The target is the phage gp6-like head-tail connector protein from the Rhizobium/Agrobacterium group.

Target sequence: MLVPKRIVAPAASILTLSEIKEHLRIEEDDDAENDLLQALIAVAETYLDGYSGVLGRCMITQTWRYSLYGWPSCRLDLPFPDVSSVIVRYRDDDDVEQILPESQYQVLEGACGSFVRWFDSFSGPSLYDRGDAVQVDMVCGYGDTAAEVPANIIHAAKLMIGAWYENRENIVISNLISQLPISVSAQALLATVRRVGV

Starting minibinder sequence: SKFRELFKFLLEYKKELEKNLEGDEEDVKELIKKRFKEFKELLKELNRENKEEFGELFVAVARYYFPYLEDVIKEIEEEIKKLN

Modelled complex:
Amino acid sequence: MLVPKRIVAPAASILTLSEIKEHLRIEEDDDAENDLLQALIAVAETYLDGYSGVLGRCMITQTWRYSLYGWPSCRLDLPFPDVSSVIVRYRDDDDVEQILPESQYQVLEGACGSFVRWFDSFSGPSLYDRGDAVQVDMVCGYGDTAAEVPANIIHAAKLMIGAWYENRENIVISNLISQLPISVSAQALLATVRRVGV
Amino acid sequence: SKFRELFKFLLEYKKELEKNLEGDEEDVKELIKKRFKEFKELLKELNRENKEEFGELFVAVARYYFPYLEDVIKEIEEEIKKLN
Repeated sequence: MLVPKRIVAPAASILTLSEIKEHLRIEEDDDAENDLLQALIAVAETYLDGYSGVLGRCMITQTWRYSLYGWPSCRLDLPFPDVSSVIVRYRDDDDVEQILPESQYQVLEGACGSFVRWFDSFSGPSLYDRGDAVQVDMVCGYGDTAAEVPANIIHAAKLMIGAWYENRENIVISNLISQLPISVSAQALLATVRRVGV
Repeated sequence: SKFRELFKFLLEYKKELEKNLEGDEEDVKELIKKRFKEFKELLKELNRENKEEFGELFVAVARYYFPYLEDVIKEIEEEIKKLN
């Protein structure tokens, strides 16, 4: 099973301190817990976003890379839906990086995510003998800013943070996934993702 | 509070892994193992359910940056299952 590597991180967070303070009804000029709030935002993003996130997709635009020893014999399934662009790089016989023309493939949407279809005329160029001879870069995410991320995902993140925040003075948390922040809206989103990516 | 310490640890751990995205894989594996050892000390006084839940967050951070390091991640997951 191929495991991708994030090569360009999201340029922004899905939430600001101001937005989370508003959700939690903390005064804007009350900075006493800013480090905790930043940690809660970061952990919520980590839980939701990317290849290993529970959404099974990217929130803010980011780039992931597959590395391959050779050309796939069949279509290449990607680990995300709605991949907006794909760049295929390879190392030729002289170990020189080349970019495969985009006319040689298409990016299509399947039941479980995006995939790369090689045209019937495609004949893979000769490759240098290395484990990463072919690199497939995929751009995924709803857009460059939090404003482009669906509101139900943002609300789910706020509810996760709210649940953690309300328990900040307790040492007992019974179940972060089933009791905490996953509200009805977050559960509905997860069910939608399961229908597309599972 | 203990809760604040755990989330602050996770944030600092996240930042440290981000700084090592281009690091040698064995060095990164050693880093993750070292940070987990420290994290276990923070977990000692928590009940079983909280240990498990925060353990899952620790693993989520490792997977966020290094999903391809499955051997160290799986090892840590097994250690989390054995915490009392």

All structures and effects on binding described here are estimates from structure prediction, and none has been measured.

Step 1 introduces Leu57→Met in the binder's third helix. Against the target, the variant is predicted to perform better than the starting design. Leu57 rests on the target's Val43, whereas methionine reaches the target's Tyr47 and Trp164. Its longer, flexible side chain probably fits these aromatic rings better than branched leucine does. In the binder's first helix, Arg4 also gains a hydrogen bond to the backbone of target Ala32, and Leu11 meets target Gln38. The Met57 variant becomes the working design.

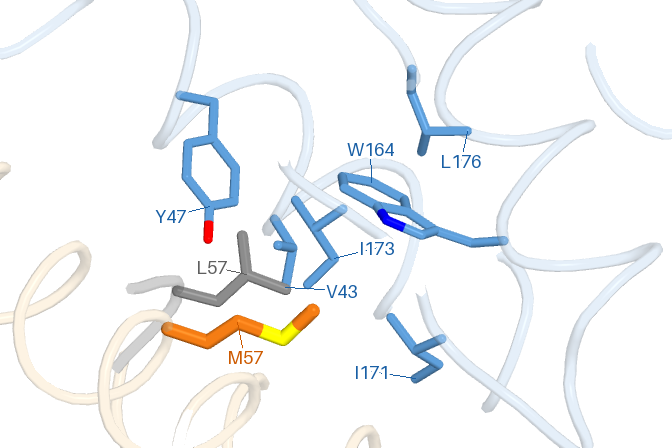
Leu57→Met near target Val43, Tyr47 and Trp164, with the old side chain in gray, the new one in orange and target residues in blue. Throughout, dashed lines are the polar contacts of just the one model drawn; the discussion ignores those that don't recur across predictions.

Step 2 combines Glu53→Ser and Tyr64→Phe in the third helix. Predicted affinity falls sharply relative to the working design, and neither mutation is kept. Position 53 has no persistent contact with the target before or after. Binder Tyr64 lies against target Arg6, Thr46 and Asp49, hydrogen-bonding to Asp49 and, through the backbone, to Arg6. Phenylalanine preserves the packing and the backbone bond but has no hydroxyl to offer Asp49. That missing bond is a plausible cause, although the paired mutations cannot be separated.

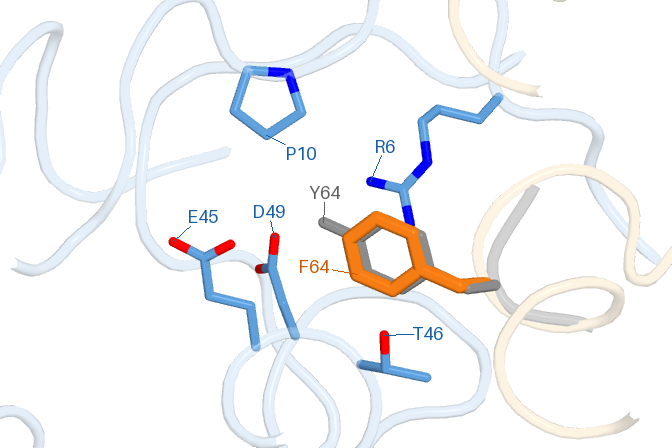
Tyr64→Phe beside target Arg6, Thr46 and Asp49.

In step 3 the binder undergoes Tyr65→Arg, and its complex with the target is expected to form much less readily. Tyr65, in the third helix, only grazes target Arg6. Arginine places a positive charge close to that positive side chain, so repulsion is a likely explanation. Contacts also rearrange at the binder's N-terminus, where Arg4 trades its bond to target Ala32 for a salt bridge with target Glu33. Tyr65 stays.

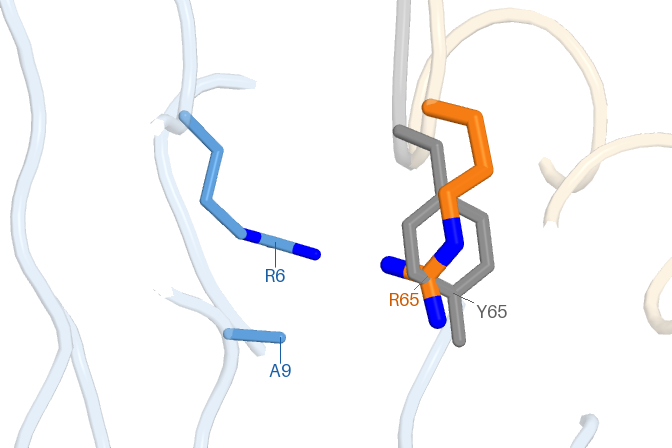
Tyr65→Arg near target Arg6 and Ala9.

Step 4 pairs Phe3→Trp with Arg4→Tyr in the first helix. The modelled grip on the target loosens, and both mutations are dropped. Binder Phe3 sits among target Leu36, Leu40, Trp164, Arg168 and Ile171; tryptophan keeps these neighbors and adds a hydrogen bond to the Arg168 backbone. Tyrosine at position 4 leans on target Leu36 but gives up arginine's salt bridge with Asp35 and its bond to the Ala32 backbone. Losing these polar contacts may outweigh anything tryptophan adds, though neither mutation is tested alone.

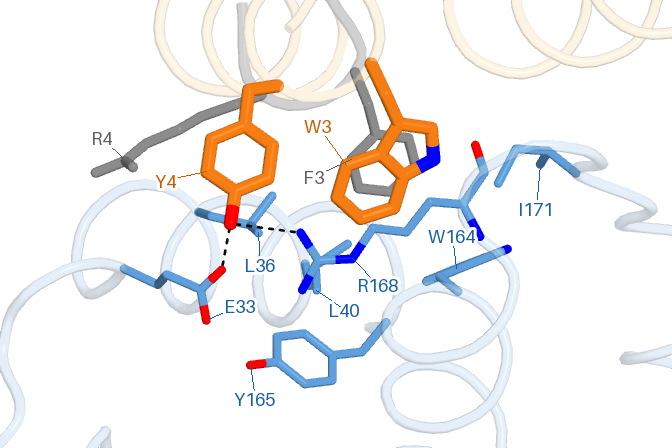
Phe3→Trp and Arg4→Tyr among target Glu33, Leu36, Leu40, Trp164 and Arg168.

Step 5 introduces Leu11→Ala in the first helix and Tyr68→Lys in the loop after the third. The variant is predicted to perform worse than the working design and is set aside. Alanine still touches target Ala39 but no longer reaches Gln38. Lysine keeps tyrosine's contact with target Val3 and exchanges Lys5 for Pro4. Binder Phe3 and Phe7 also lose touch with target Leu36 and Ala39, respectively. Thinner packing along the first helix could be responsible, as could a positive charge near the target's Lys5.

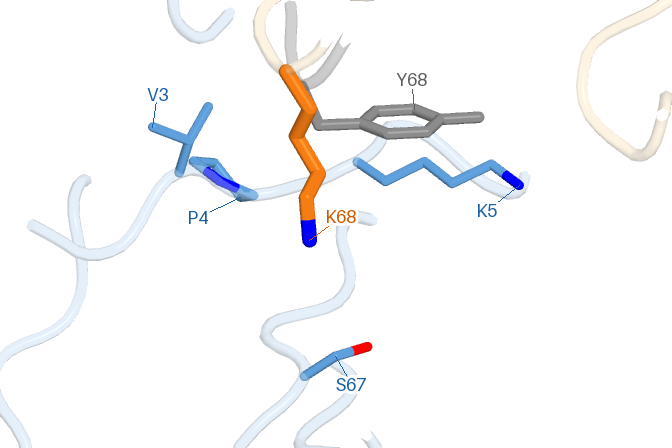
Tyr68→Lys beside target Val3, Pro4 and Lys5.

Step 6 makes Arg63→Glu in the third helix, and computed affinity is greatly decreased relative to the working design. Both residues form a backbone hydrogen bond to target Ser52, so the local contact does not explain the result. The binder as a whole settles differently, with its Phe3 leaving target Leu36 and Ile171 and its Phe54 also leaving Ile171. The charge reversal may disturb docking from a distance. Arg63 is retained.

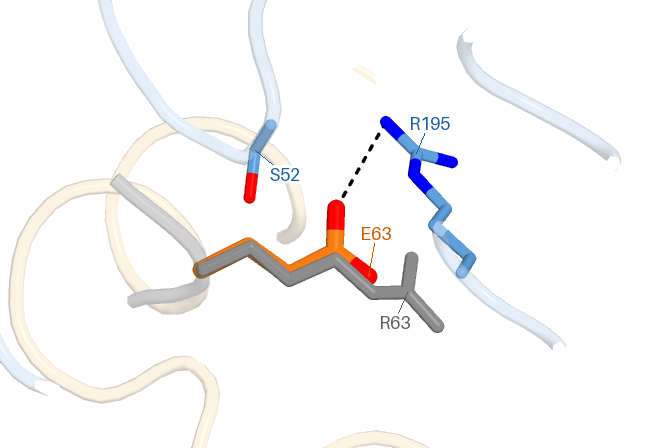
Arg63→Glu with target Ser52 and Arg195.

If the binder undergoes Glu53→Asp, as in step 7, the complex is expected to form about as readily as before. Glutamate has no lasting partner on the target, and the shorter aspartate merely brushes target Tyr47. Shortening an acidic side chain that does little at the interface appears to cost nothing. The working design is unchanged.

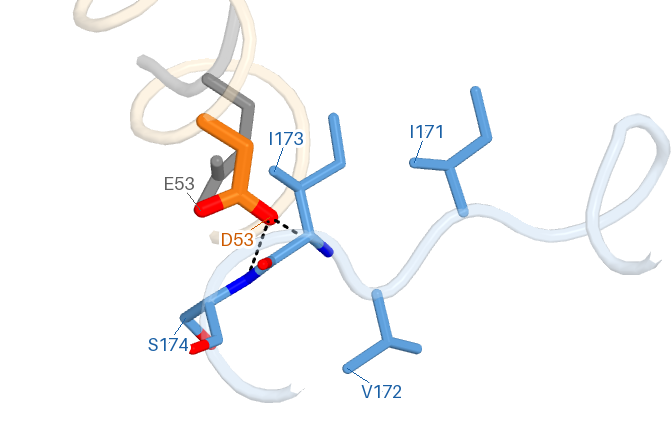
Glu53→Asp with target residues Ile171 to Ser174.

Step 8 tests Tyr64→Gln alone. The predicted grip on the target loosens greatly. Glutamine still lies against target Arg6 and Thr46 and forms a hydrogen bond to Thr46, while binder Val61 gains contact with the same threonine. However, all contact with target Asp49 disappears, along with the backbone bond to Arg6. A flexible amide seems a poor substitute for a ring that covers this surface and presents a hydrogen-bond donor to the aspartate. Tyr64 stays.

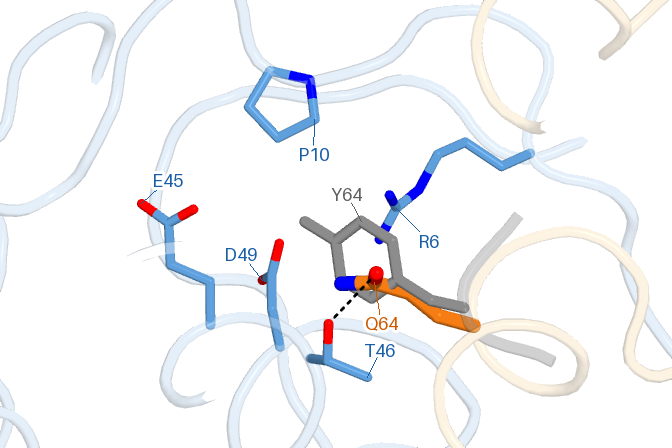
Tyr64→Gln beside target Arg6, Thr46 and Asp49.

Step 9 combines Phe3→Met and Tyr64→Val. Against the target, the variant is predicted to perform far worse than the working design and is discarded. The prediction yields no reliable placement of the binder, so new contacts cannot be described. The mutations remove aromatic rings from separate parts of the interface, one by target Trp164 and the other by target Asp49. Weakening both sites at once may leave too little to hold the binder in position.

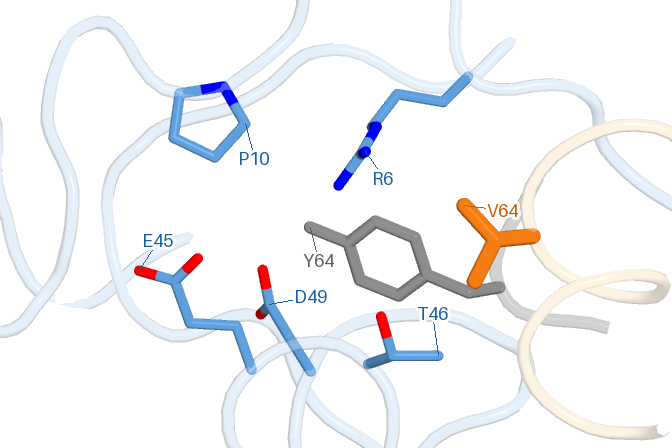
Tyr64→Val with target Arg6, Thr46 and Asp49.

Step 10 brings Ala60→Asn in the third helix together with Tyr68→His, and predicted affinity increases relative to the working design. Alanine scarcely reaches target Thr46 and Tyr47, whereas asparagine hydrogen-bonds to both the side chain and the backbone of Thr46. Histidine keeps the contact with target Lys5 and gives up Val3. Binder Lys14 and Arg63 also settle against target Thr46 and Ser52, respectively. The short amide's fit to the threonine is an attractive explanation, but histidine may contribute too. Both mutations enter the working design.

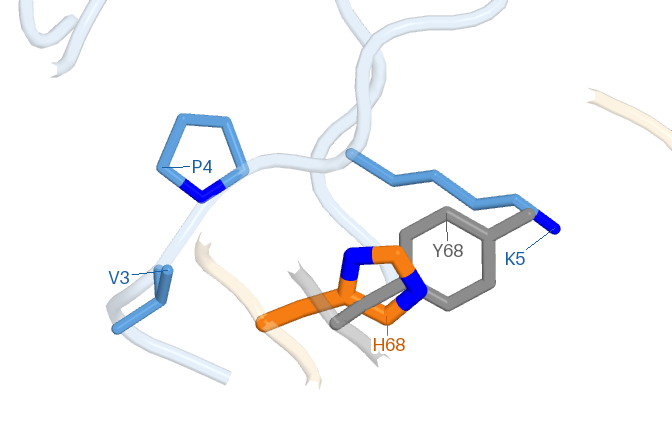
Tyr68→His beside target Val3, Pro4 and Lys5.

With Lys14→Asn and His68→Glu in step 11, the complex is expected to form far less readily. Binder Lys14 stretches from the first helix across target Ala42 and Thr46, which the shorter asparagine hardly reaches. Glutamate remains against target Lys5 but forms no salt bridge with it. The binder moves on the target: its Arg4 loses the bonds to Ala32 and Asp35, and its Phe3 leaves Leu40. Lysine's long aliphatic stem may help seat the first helix, though the two mutations are not separated. Neither is kept.

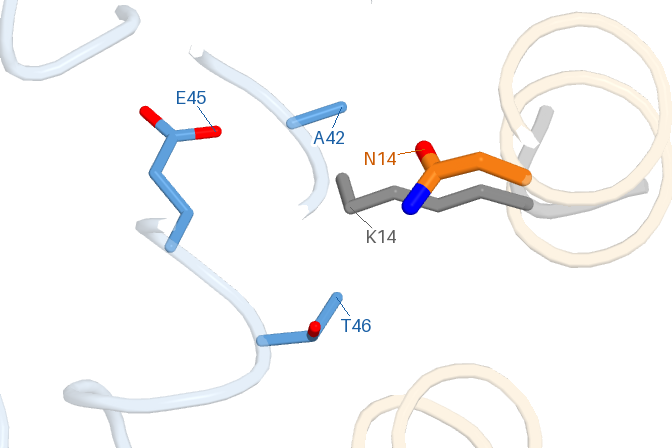
Lys14→Asn near target Ala42, Glu45 and Thr46.

Step 12 places Glu70→Leu in the binder's fourth helix. The modelled grip neither tightens nor loosens appreciably. Glutamate makes only glancing contact with target Val3, and leucine finds no stable partner, so the added hydrophobic surface apparently goes unused. Binder Phe3 loses contact with target Leu40 without evident cost. Glu70 remains.

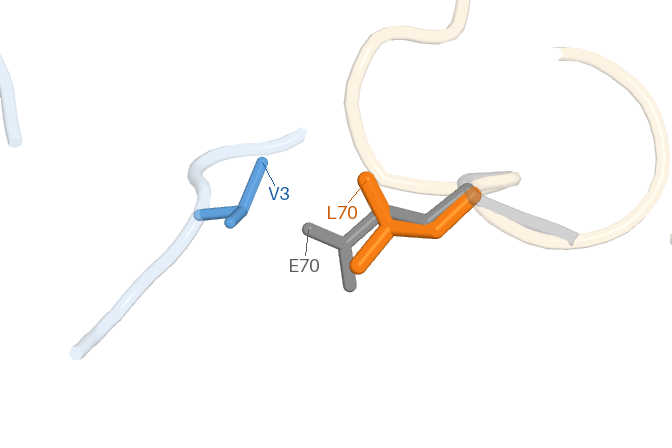
Glu70→Leu near target Val3.

Step 13 introduces Glu53→Lys, and the variant is predicted to perform on par with the working design. Glutamate here only skims target Pro181, while lysine rests on target Leu180. The backbone bond between binder Arg63 and target Ser52 is lost. Together with step 7, this suggests that position 53 is peripheral and accepts either charge. The mutation is not carried forward.

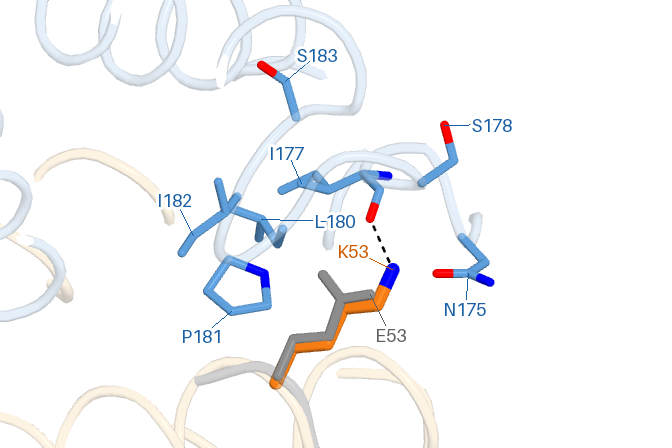
Glu53→Lys near target Ser178, Leu180 and Pro181.

Step 14 pairs Phe3→Thr with Tyr64→Trp. Computed affinity decreases relative to the working design, and both are rejected. Tryptophan preserves tyrosine's contacts, including the hydrogen bond to target Asp49, and adds packing against Pro10 and a bond to the Asp49 backbone. Threonine touches target Arg168 and Ile173 and bonds to the Asn170 backbone, but abandons Leu36, Leu40, Trp164 and Ile171. Binder Arg4 swaps target Ala32 and Asp35 for Glu33 and comes close to the like-charged Arg168. The contacts point to the vacated hydrophobic patch as the likelier cause, leaving the effect of Trp64 alone unknown.

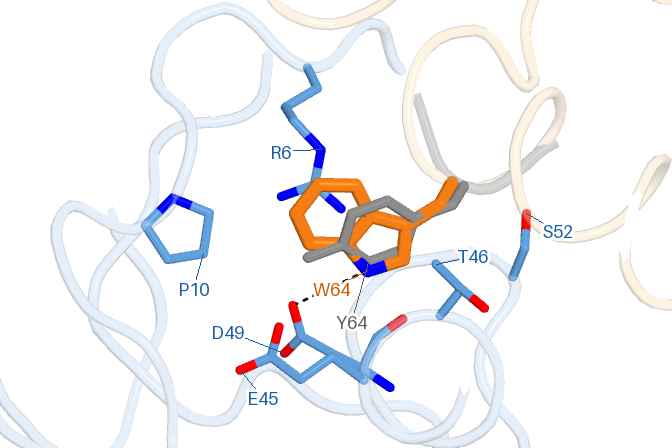
Tyr64→Trp beside target Arg6, Pro10, Thr46 and Asp49.

In step 15 the binder undergoes Lys8→His in the first helix and Leu21→Glu in the following loop, and the complex is expected to form much less readily. Lys8 lightly touches target Asp35 and Ala39, and histidine holds no contact. Glutamate replaces leucine's packing against target Arg6 with a salt bridge. Nearby, binder Tyr64 exchanges its backbone bond to Arg6 for another hydrogen bond to that residue, binder Asn60 loses its bond to the Thr46 side chain, and binder Glu18 leaves target Ala9. The salt bridge may come at the expense of this surrounding network, although His8 could share the responsibility. Neither mutation is adopted.

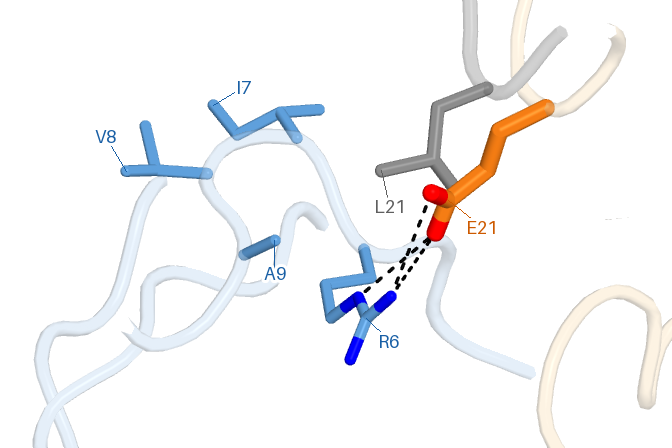
Leu21→Glu near target Arg6, Ile7 and Ala9.

Step 16 makes Glu45→His in the loop before the binder's third helix. The predicted grip on the target stays about the same. Glutamate is just within reach of target Val172, and histidine lies against target Ile173, while binder Arg63 again loses its backbone bond to target Ser52. A new contact with this target loop seems to add little overall. The binder keeps Glu45.

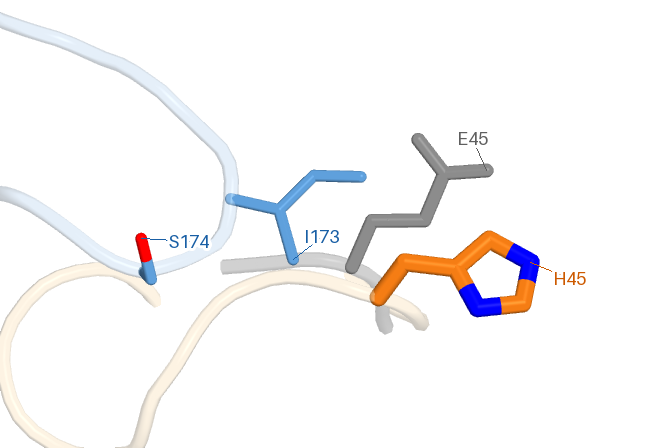
Glu45→His near target Ile173 and Ser174.

Step 17 combines the binder loop mutations Glu45→Pro and Pro67→Lys. The variant is predicted to perform worse than the working design and is not kept. Proline at position 45 has no consistent target contact. Binder Pro67 nestles against target Val3, Tyr51 and Trp64, and lysine fails to retain Trp64. Binder Leu21 also parts from target Arg6, and binder Arg63 loses its backbone bond to target Ser52. A compact, rigid proline probably suits this largely aromatic patch better than lysine, though the new proline could also distort its own loop.

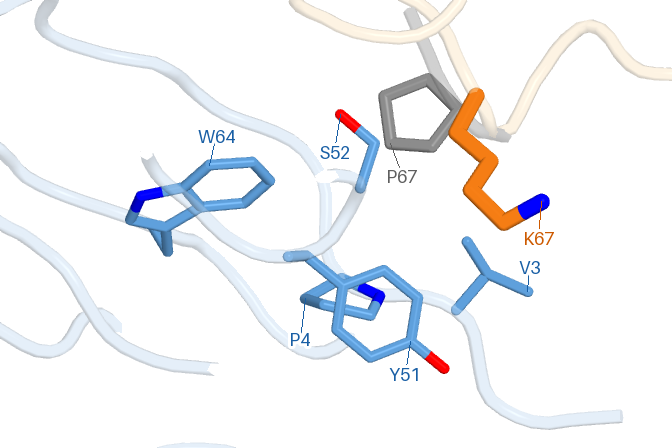
Pro67→Lys beside target Val3, Tyr51 and Trp64.

Step 18 introduces Glu53→Gln and Tyr64→Gln. Predicted affinity drops steeply relative to the working design, and both are discarded. Gln53 gains contact with target Ile173. Gln64 keeps the backbone bond to target Arg6 and the packing against Arg6 and Thr46, but loses Asp49, and binder Asn60 no longer hydrogen-bonds to Thr46. Because Tyr64→Gln alone has a similar predicted effect in step 8, it is probably the main cause.

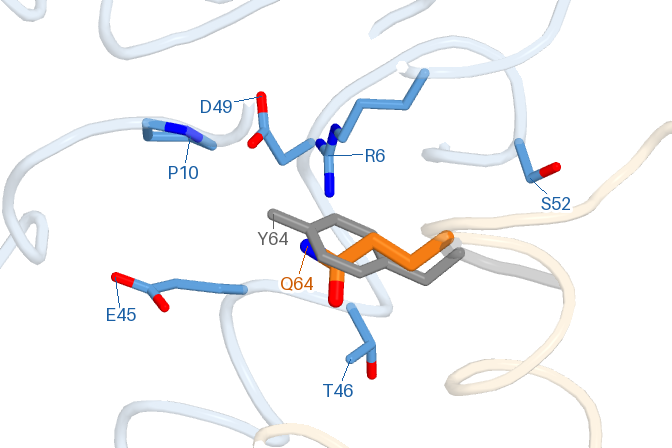
Tyr64→Gln with target Arg6, Thr46, Asp49 and Ser52.

The best design overall is the one from step 10, carrying Leu57→Met, Ala60→Asn and Tyr68→His. It is predicted to bind far better than the starting design, and its interface is modelled with confidence.

Final sequence: SKFRELFKFLLEYKKELEKNLEGDEEDVKELIKKRFKEFKELLKELNRENKEEFGEMFVNVARYYFPHLEDVIKEIEEEIKKLN

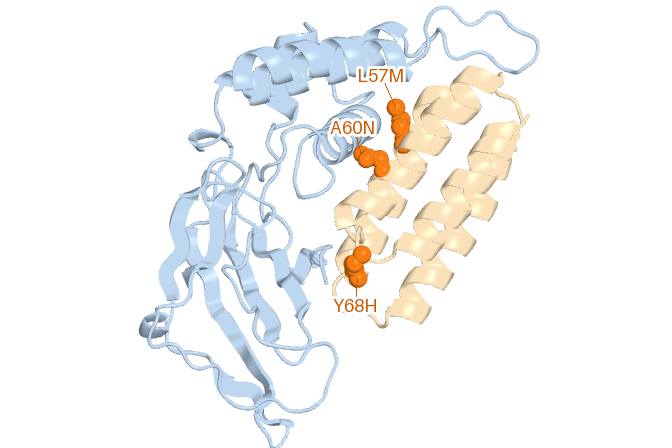
The final complex, with the target in pale blue, the binder in pale orange and side chains that differ from the start as orange spheres.

The predictions favor a binder that covers the target's hydrophobic surface around Leu36, Leu40, Val43, Tyr47, Trp164 and Ile171. Binder Phe3 and Phe7 provide aromatic bulk there, supported by Leu10, Leu11 and Phe54, and flexible methionine is preferred to leucine at position 57. Along the same face, the favored design has Arg4 paired with target Asp35 and a long Lys14 across target Ala42 and Thr46, though the evidence at positions 3, 4, 11 and 14 comes only from paired mutations.

Around target Arg6, Thr46 and Asp49, the predictions favor an aromatic hydrogen-bond donor at binder position 64, with tyrosine the best supported. Asn60, adopted together with His68, supplies a short amide for target Thr46. Binder Leu21 and Tyr65 give target Arg6 uncharged neighbors, and Pro67 fits against target Val3, Tyr51 and Trp64. Binder positions 45, 53 and 70 tolerate the single mutations tried but show no gain. The predictions disfavor a positive charge at position 65, glutamate at position 63, and variants that give up the hydrogen bond to target Asp49 or strip large side chains from the first helix.